Substitutions in a minibinder against a Methanopyrus kandleri protein

The target is a DOD-type homing endonuclease domain-containing protein from Methanopyrus kandleri.

Target sequence: MRYEYGDRDAVEVAVHSEGFAALLRGLGMPEGRKTGRVHVPGLVRRGPDRVALEFLSGLFGADGWISARENRVEVGIAQASPWGESSEFLEGVSSLLKRTTGVYARVLEAGSYETSVDGRRSVFGLGFRGEHVERFLTRVPFEYSVRKRELGLWAGAYLRYRARGGKDAFERFVEERCLPGGLVLDRVVDVERR

Starting minibinder sequence: GRYLLTVDVTVTEEGNRPHADVRVRPDDPSDPRALATADELAGDVAMAIALLVYEASTDDPDERPPLPDVVRAHREPVAEVVEMVRRALAAAS

The two are predicted to dock like this:
Amino acid sequence: MRYEYGDRDAVEVAVHSEGFAALLRGLGMPEGRKTGRVHVPGLVRRGPDRVALEFLSGLFGADGWISARENRVEVGIAQASPWGESSEFLEGVSSLLKRTTGVYARVLEAGSYETSVDGRRSVFGLGFRGEHVERFLTRVPFEYSVRKRELGLWAGAYLRYRARGGKDAFERFVEERCLPGGLVLDRVVDVERR
Amino acid sequence: GRYLLTVDVTVTEEGNRPHADVRVRPDDPSDPRALATADELAGDVAMAIALLVYEASTDDPDERPPLPDVVRAHREPVAEVVEMVRRALAAAS
Repeated sequence: MRYEYGDRDAVEVAVHSEGFAALLRGLGMPEGRKTGRVHVPGLVRRGPDRVALEFLSGLFGADGWISARENRVEVGIAQASPWGESSEFLEGVSSLLKRTTGVYARVLEAGSYETSVDGRRSVFGLGFRGEHVERFLTRVPFEYSVRKRELGLWAGAYLRYRARGGKDAFERFVEERCLPGGLVLDRVVDVERR
Repeated sequence: GRYLLTVDVTVTEEGNRPHADVRVRPDDPSDPRALATADELAGDVAMAIALLVYEASTDDPDERPPLPDVVRAHREPVAEVVEMVRRALAAAS
């Protein structure tokens, strides 16, 4: 992909149709959320916090993003809606996050795309970063994704490292202090005793 | 078979936040499978990029980077998402 500020670039992508469909499902973008027709179930909205946390864990594990790079750690999720409509689903998710974890995450329109079938669609994002990510991860593990769980554990430790005055970029922190499966070395002295 | 798809990503600023517009076009627009694949890719790319764009817009104005930094942040995250899709496609072939 070529990209310039304020301009369009064209990129050719060779896609194997059946393998690509499996990949898109692996990215966790279900058809309903792309159309804006999905709502947070009433049993989740009005139920005990434990039910809402399980819903969030499954949702973010399947469809959420965690991004950790340089000095930033961010978590979010996106949904498409018909052009000109809001995302009631993401507003519901925002309310659950506030209630169950104390995370404040606003829903903002962040993009659009064209389809051959329905024309233009709006894309809404919901995200949070820094201490909100640490707060989130204390209550909401990523389910159904080994890689997101691993990255979440590393990112949580990185945020604590930064809070204590650590200055390395995330990539260097991972290279020097992290092991597969989300394990993190605390200091050389502690590692030798384990 | 494979489909040849052109992915266009335009990042602009609307008000005080970035906005990403994604279009995907197949070489053969008469093939309904190619069209469906292009539509799904456009949505998934747009959604993946929207989180990176949303991050740059920040919920807290005191944490929002200056406009030049916001523009710089868009180029790198957009490239990362597209590269991830490219790598995953190569692995699935």

Every structure and binding outcome here is a prediction from a modelled interface, not a measurement.

1. With A46L, M47E and E63Q, the binder is predicted to hold the target more loosely than the starting design does. Originally, A46 in the binder's first helix rests on target Y113, M47 lies across target K34, A78, Q79 and A80, and binder loop residue E63 forms a salt bridge with target R129. The variant cannot be placed reliably on the target. Burying a charge at 47, crowding the tyrosine and losing the salt bridge are all plausible costs, but they cannot be separated. The starting design remains the running best.

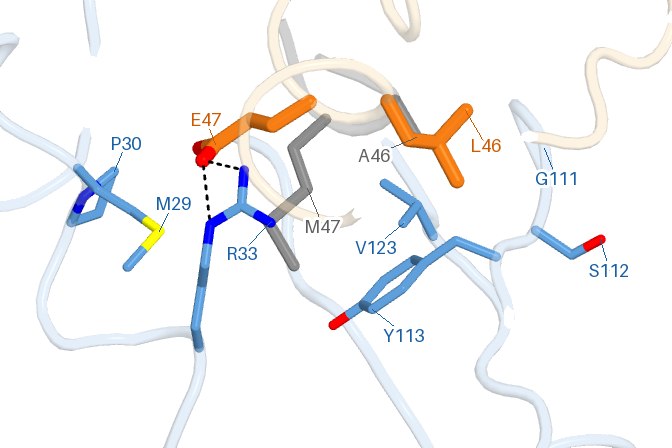
Binder substitutions M47E and A46L near target R33, Y113 and V123, with old side chains gray, new ones orange and target residues blue. These views use one predicted model apiece and draw its polar contacts as dashes; the text goes by what most predictions agree on, which may be fewer bonds.

2. If R75M is introduced, the target is expected to find the binder a roughly unchanged partner. R75, in the binder's second helix, has no lasting target contact, and the methionine only grazes target Y3 and V11. The pose shifts and the salt bridge from binder E63 to target R129 disappears, with little net effect. The substitution is not kept.

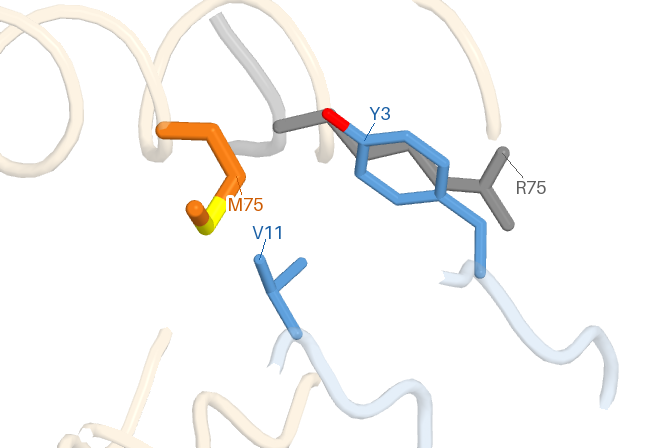
Binder substitution R75M near target Y3 and V11, with the old binder superimposed on the new pose.

3. As for the L89R variant, it is predicted to bind worse. L89, also in the binder's second helix, does not consistently touch the target, and the variant has no dependable pose, so contacts do not explain the loss. Replacing leucine with a charged residue may disturb the binder's own packing. Leucine stays.

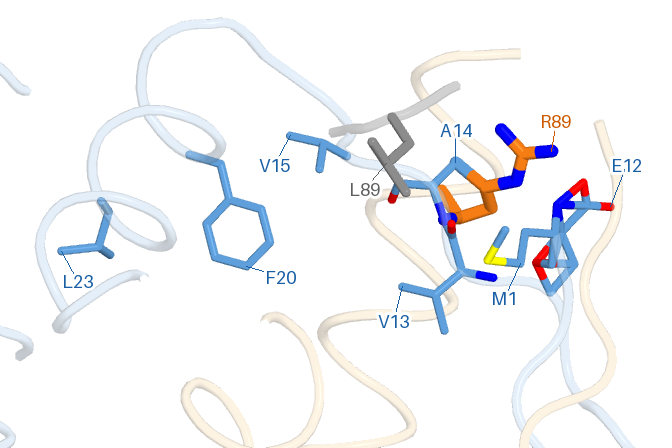
Binder substitution L89R with target V13, V15, F20 and L23.

4. Carrying E55D, the binder is predicted to bind better than the running best. E55, in its first helix, sits near the similarly negative target E74. Aspartate is one methylene shorter but remains near E74, so the repulsion is not evidently relieved. The pose shifts, however, and the backbone of binder D55 gains a hydrogen bond to target R129, which may account for the improvement. This variant becomes the running best.

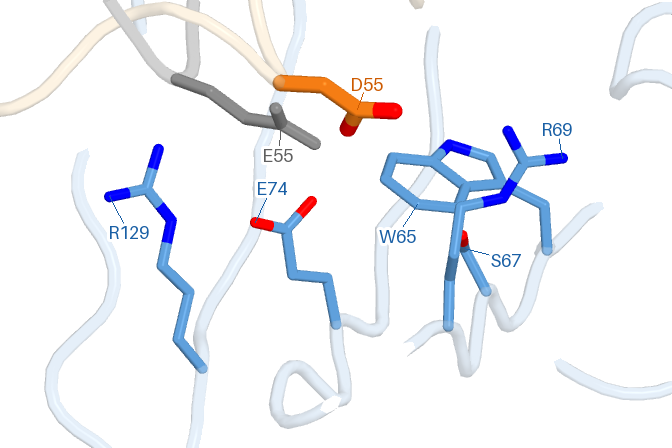
Binder substitution E55D among target W65, S67, R69, E74 and R129.

5. Following V11K, A42V and L51M, the target is expected to be bound far worse than by the running best. Beforehand, V11 in the binder's first strand brushes target Y3, while in its first helix A42 meets target Y113 and L51 meets target W65 and A78. No reliable pose emerges afterward. A branched valine may fit poorly against the tyrosine, or lysine may unsettle the strand, but no substitution is tested alone. All are discarded.

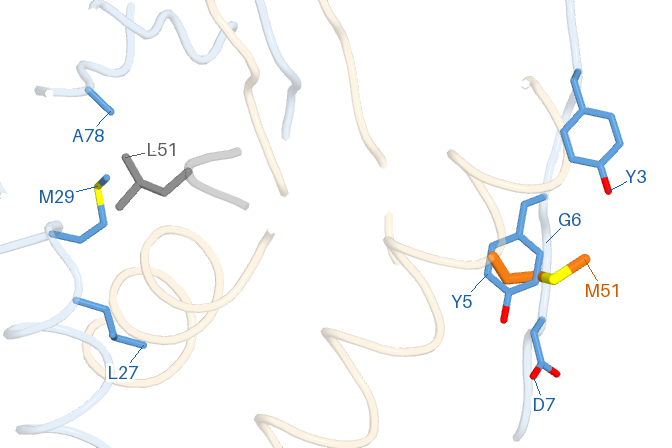
Binder substitution L51M with target Y3, Y5, L27, M29 and A78, the variant superimposed on the earlier design's pose.

6. With H19G, the binder is predicted to hold the target far more loosely. H19, in the binder's second strand, lies against target E109, A110 and G111, beside the backbone hydrogen bonds that pair this strand with the target's. The glycine variant cannot be positioned with confidence. Glycine removes the ring and makes the backbone more flexible, probably harming both packing and strand pairing. The running best is unchanged.

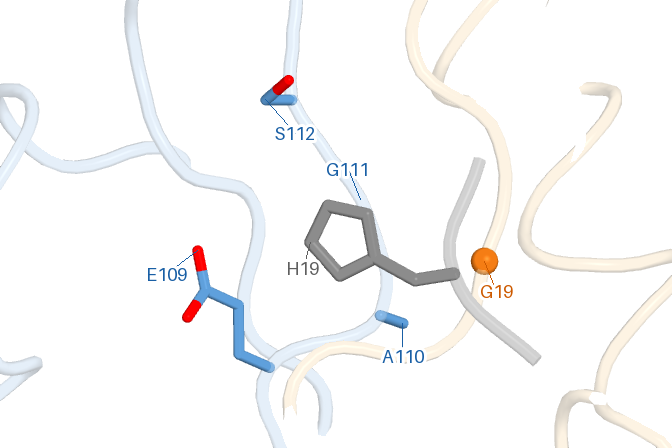
Binder substitution H19G beside target E109, A110, G111 and S112, the variant superimposed on the earlier design's pose.

7. If D39N, V85L and A91H are introduced, the target is expected to find the binder a looser partner. D39, in the binder's first helix, nestles against target loop residues T115 and S116 and hydrogen-bonds to the serine's backbone and side chain. In the binder's second helix, V85 touches target F20, while A91 has no regular partner. The variant's placement is uncertain. Neutral asparagine may accept the loop's hydrogen bonds less well than aspartate, although the other substitutions could share the blame. None is kept.

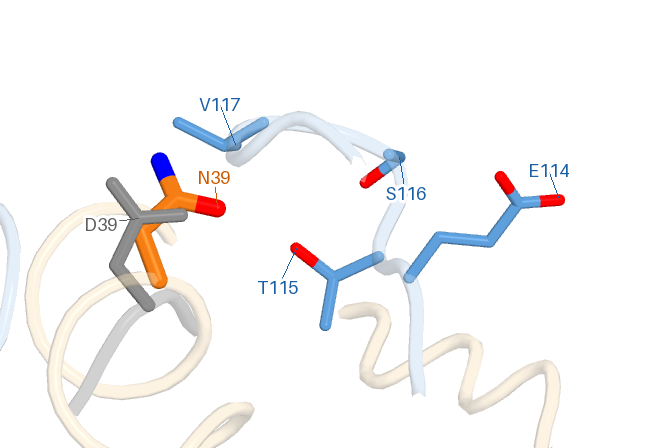
Binder substitution D39N beside target E114, T115, S116 and V117.

8. As for the L5A variant, its computed binding is worse. L5, in the binder's first strand, leans on target V13, and with alanine there is no trustworthy pose. The smaller side chain may give up hydrophobic packing against the target, within the binder, or both. Leucine is retained.

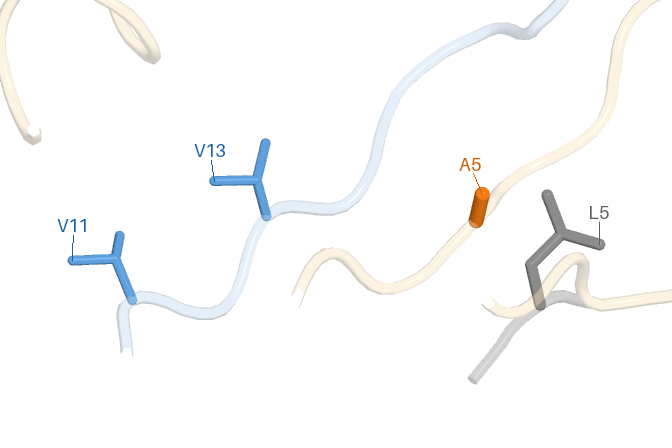
Binder substitution L5A near target V11 and V13.

9. Carrying H19F, L51P and D55E, the binder is predicted to bind better than the running best. Binder F19 keeps the histidine's contacts with target E109, A110 and G111 and extends to S112. Together with the glycine result, this suggests that a flat ring suits this stretch of mostly small target residues. Binder P51 still touches target W65 but gives up A78. The restored binder E55 keeps the backbone bond to target R129 and, in a shifted pose, reaches target R69 to form a salt bridge, so the preferred acid may depend on its surroundings. Elsewhere, the backbone of binder Y54 bonds to target R129, and binder A50 loses its packing against target V123. No single substitution can be credited, and all are carried forward.

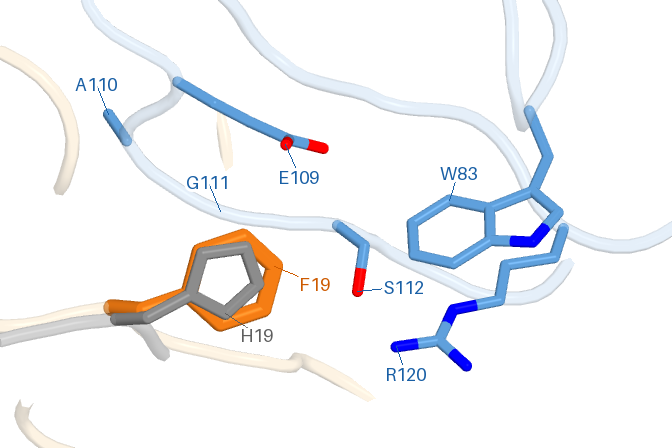
Binder substitution H19F among target W83, E109, A110, G111, S112 and R120.

10. Following T12S, the target is expected to be bound about as well as by the running best. Neither threonine nor serine at this position in the binder's first strand engages the target steadily, so the missing methyl group appears unimportant. The substitution is not adopted at this step.

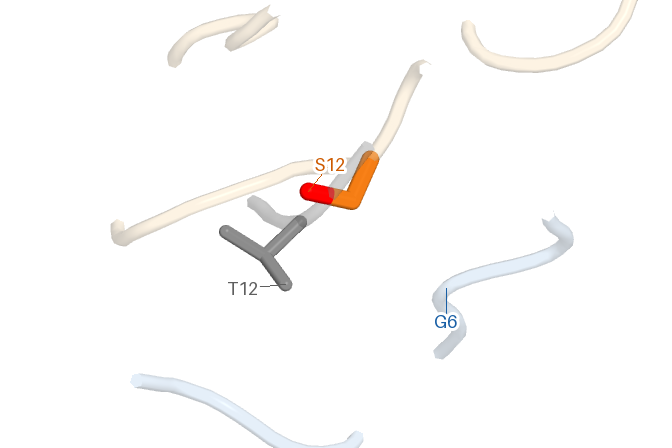
Binder substitution T12S with target G6.

11. With D8T and P18Y, the binder is predicted to hold the target more tightly. D8, in the binder's first strand, skims target D9 and A10, whereas threonine makes no lasting contact. In its second strand, P18 grazes target A110, and tyrosine lightly touches both E109 and A110. The pose shifts, binder R23 stops packing against target E114, and binder Y54 loses its backbone bond to target R129. These contacts do not readily explain the gain. Removing an acid near target D9 may help, as may replacing proline with a residue better suited to a strand. Both substitutions enter the running best.

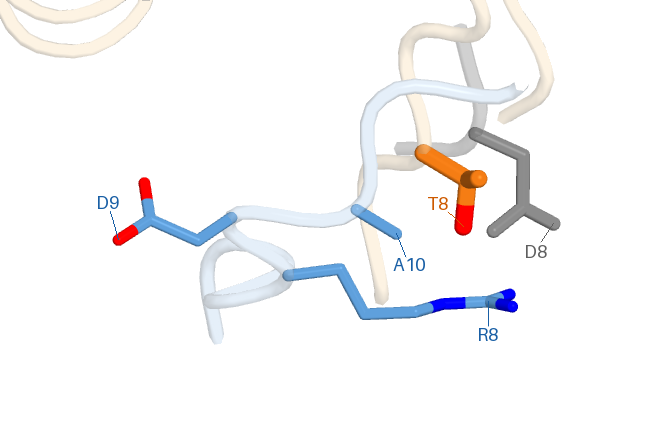
Binder substitution D8T near target R8, D9 and A10.

12. If T12S is introduced into this new background, the target is again expected to find the binder an essentially unchanged partner. The pose moves, but binder position 12 has no persistent target contact with either side chain. The running best stays as it is.

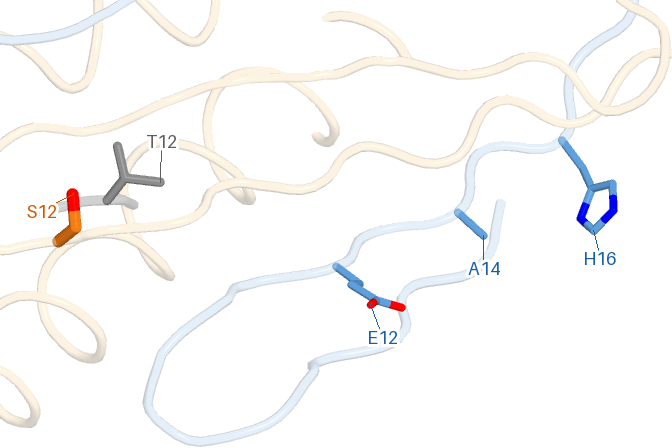
Binder substitution T12S with target E12, A14 and H16.

13. As for the variant with T12S, H74V and V85H, it is predicted to bind better. None of these binder positions, 12 in the first strand or 74 and 85 in the second helix, holds a target contact just before or after the change. The gains appear elsewhere as the pose shifts: binder Y54 and the backbone of binder S57 hydrogen-bond to target R106, and binder E63 regains its salt bridge with target R129. Since T12S alone makes little difference, one or both helix substitutions probably contribute, perhaps by adjusting how the binder sits. All are carried forward.

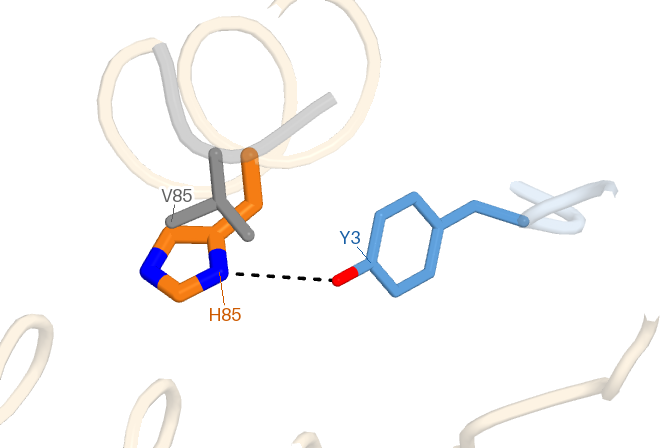
Binder substitution V85H with target Y3.

14. Carrying T8H, T10N and V22F, the binder is predicted to bind worse than the running best. In its first strand, where neither threonine engaged the target, H8 now meets target A10 and N10 touches and hydrogen-bonds to target R8. In its second strand, F22 preserves valine's backbone bonds with target S112 and E114 and adds packing against S112 and Y113. The pose shifts, moving binder R23 away from the like-charged target R120 but breaking hydrogen bonds from the binder E55 backbone to target R72 and from binder T58 to target R129. These losses may outweigh the additions. The substitutions are dropped.

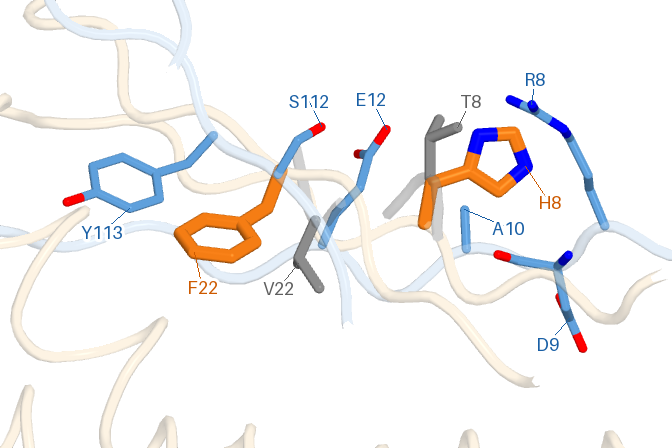
Binder substitutions V22F and T8H with target R8, A10, S112 and Y113.

15. Following V9I, A50Q and L89F, the target is expected to be bound worse than by the running best. Binder positions 9, in the first strand, and 89 lack stable target contacts in either form. A50, in the binder's first helix, only brushes target A78, A110 and V123, whereas glutamine presses against A78 and V123 and hydrogen-bonds to target W65. In the shifted pose, binder D44 gains a salt bridge with target R33, but binder E55 loses its hydrogen bonds to target W65 and R72. The glutamine may compete for W65, though its effect is not isolated. None of the substitutions is kept.

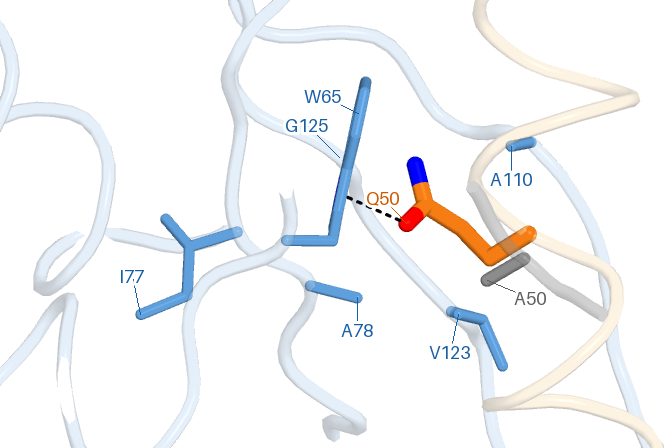
Binder substitution A50Q among target W65, A78, A110 and V123.

16. With R75K, the binder is predicted to hold the target much as the running best does. Lysine preserves the positive charge in the second helix and just reaches target M1, where arginine had no regular contact. As the pose shifts, binder E63 settles against target R72 while binder E55 loses its backbone bond to that residue, possibly an even exchange. Arginine stays.

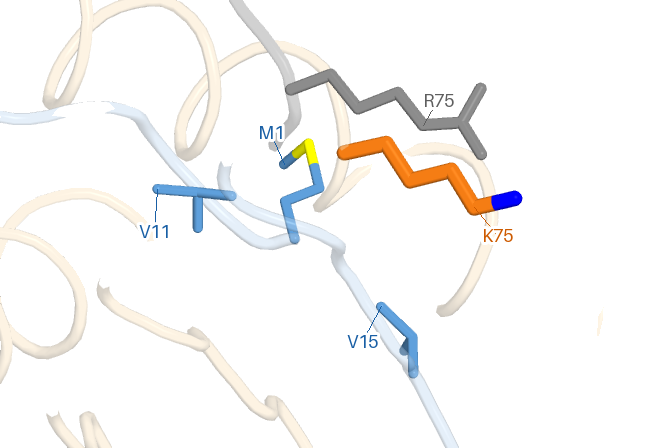
Binder substitution R75K near target M1, V11 and V15.

17. If A20S, A42S and L67F are introduced, the target is expected to find the binder much the same partner. In the binder's second strand, S20 keeps alanine's bonds with target A110 and S112, which involve only backbone atoms. Binder S42 still rests on target Y113 and adds a hydrogen bond to the backbone of target E114. Position 67, in the binder's second helix, remains without a steady partner. The pose shifts, binder R25 forms a salt bridge with target E114, and binder E63 contacts target R72 as binder E55 loses its bond there. The changes appear to balance, and they are not adopted.

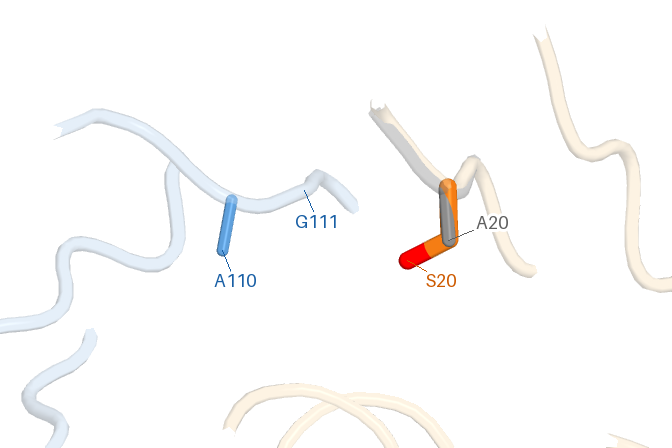
Binder substitution A20S beside target A110 and G111, with the old binder superimposed on the new pose.

The best design overall comes from step 13. It differs from the start by D8T, T12S, P18Y, H19F, L51P, H74V and V85H, with position 55 returned to glutamate. It is predicted to bind far better than the starting design, and its interface is modelled with confidence.

Final sequence: GRYLLTVTVTVSEEGNRYFADVRVRPDDPSDPRALATADELAGDVAMAIAPLVYEASTDDPDERPPLPDVVRAVREPVAEVVEMHRRALAAAS

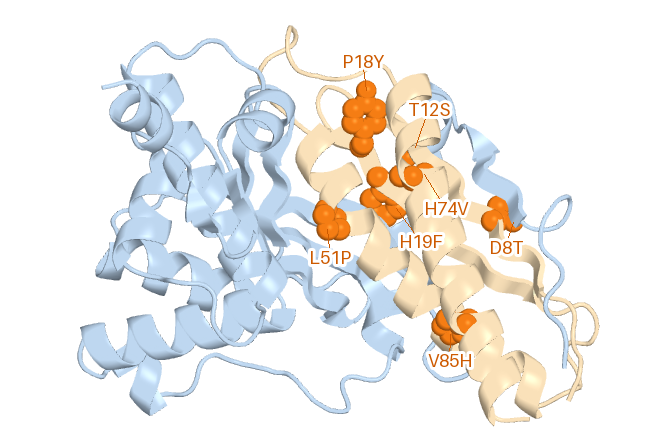
The whole final complex, with the target pale blue, the binder pale orange and side chains that differ from the start as orange spheres.

The predictions favor a binder that pairs a strand with target residues A110 to E114 and lays a helix across the adjoining strands. Binder positions 20 and 22 supply the backbone hydrogen bonds. A ring is favored at binder position 19, where phenylalanine covers target E109 to S112, R25 and W83, and the acidic binder D21 engages target S112 and R120.

Along the binder's first helix, the favored design has aspartate at 39 for target S116, small residues at 42 and 46 against target Y113, methionine at 47 over target A78, Q79 and V123, and alanine at 50. Binder P51 meets target W65, while the aromatic binder Y54 spans target W65, L108 and G125 to G127 and hydrogen-bonds to R106. Acids at binder positions 55 and 63 pair with target R69 and R129, respectively.

The predictions disfavor glycine at binder position 19, alanine at 5 and arginine at 89. Less certainly, because each is tested only alongside other substitutions, they argue against removing the charge at 39, adding one at 47, or placing larger side chains at 22, 46 and 50 or valine at 42. Extra contacts alone do not ensure better predicted binding, particularly when they come at the expense of the hydrogen bonds around binder E55 and T58.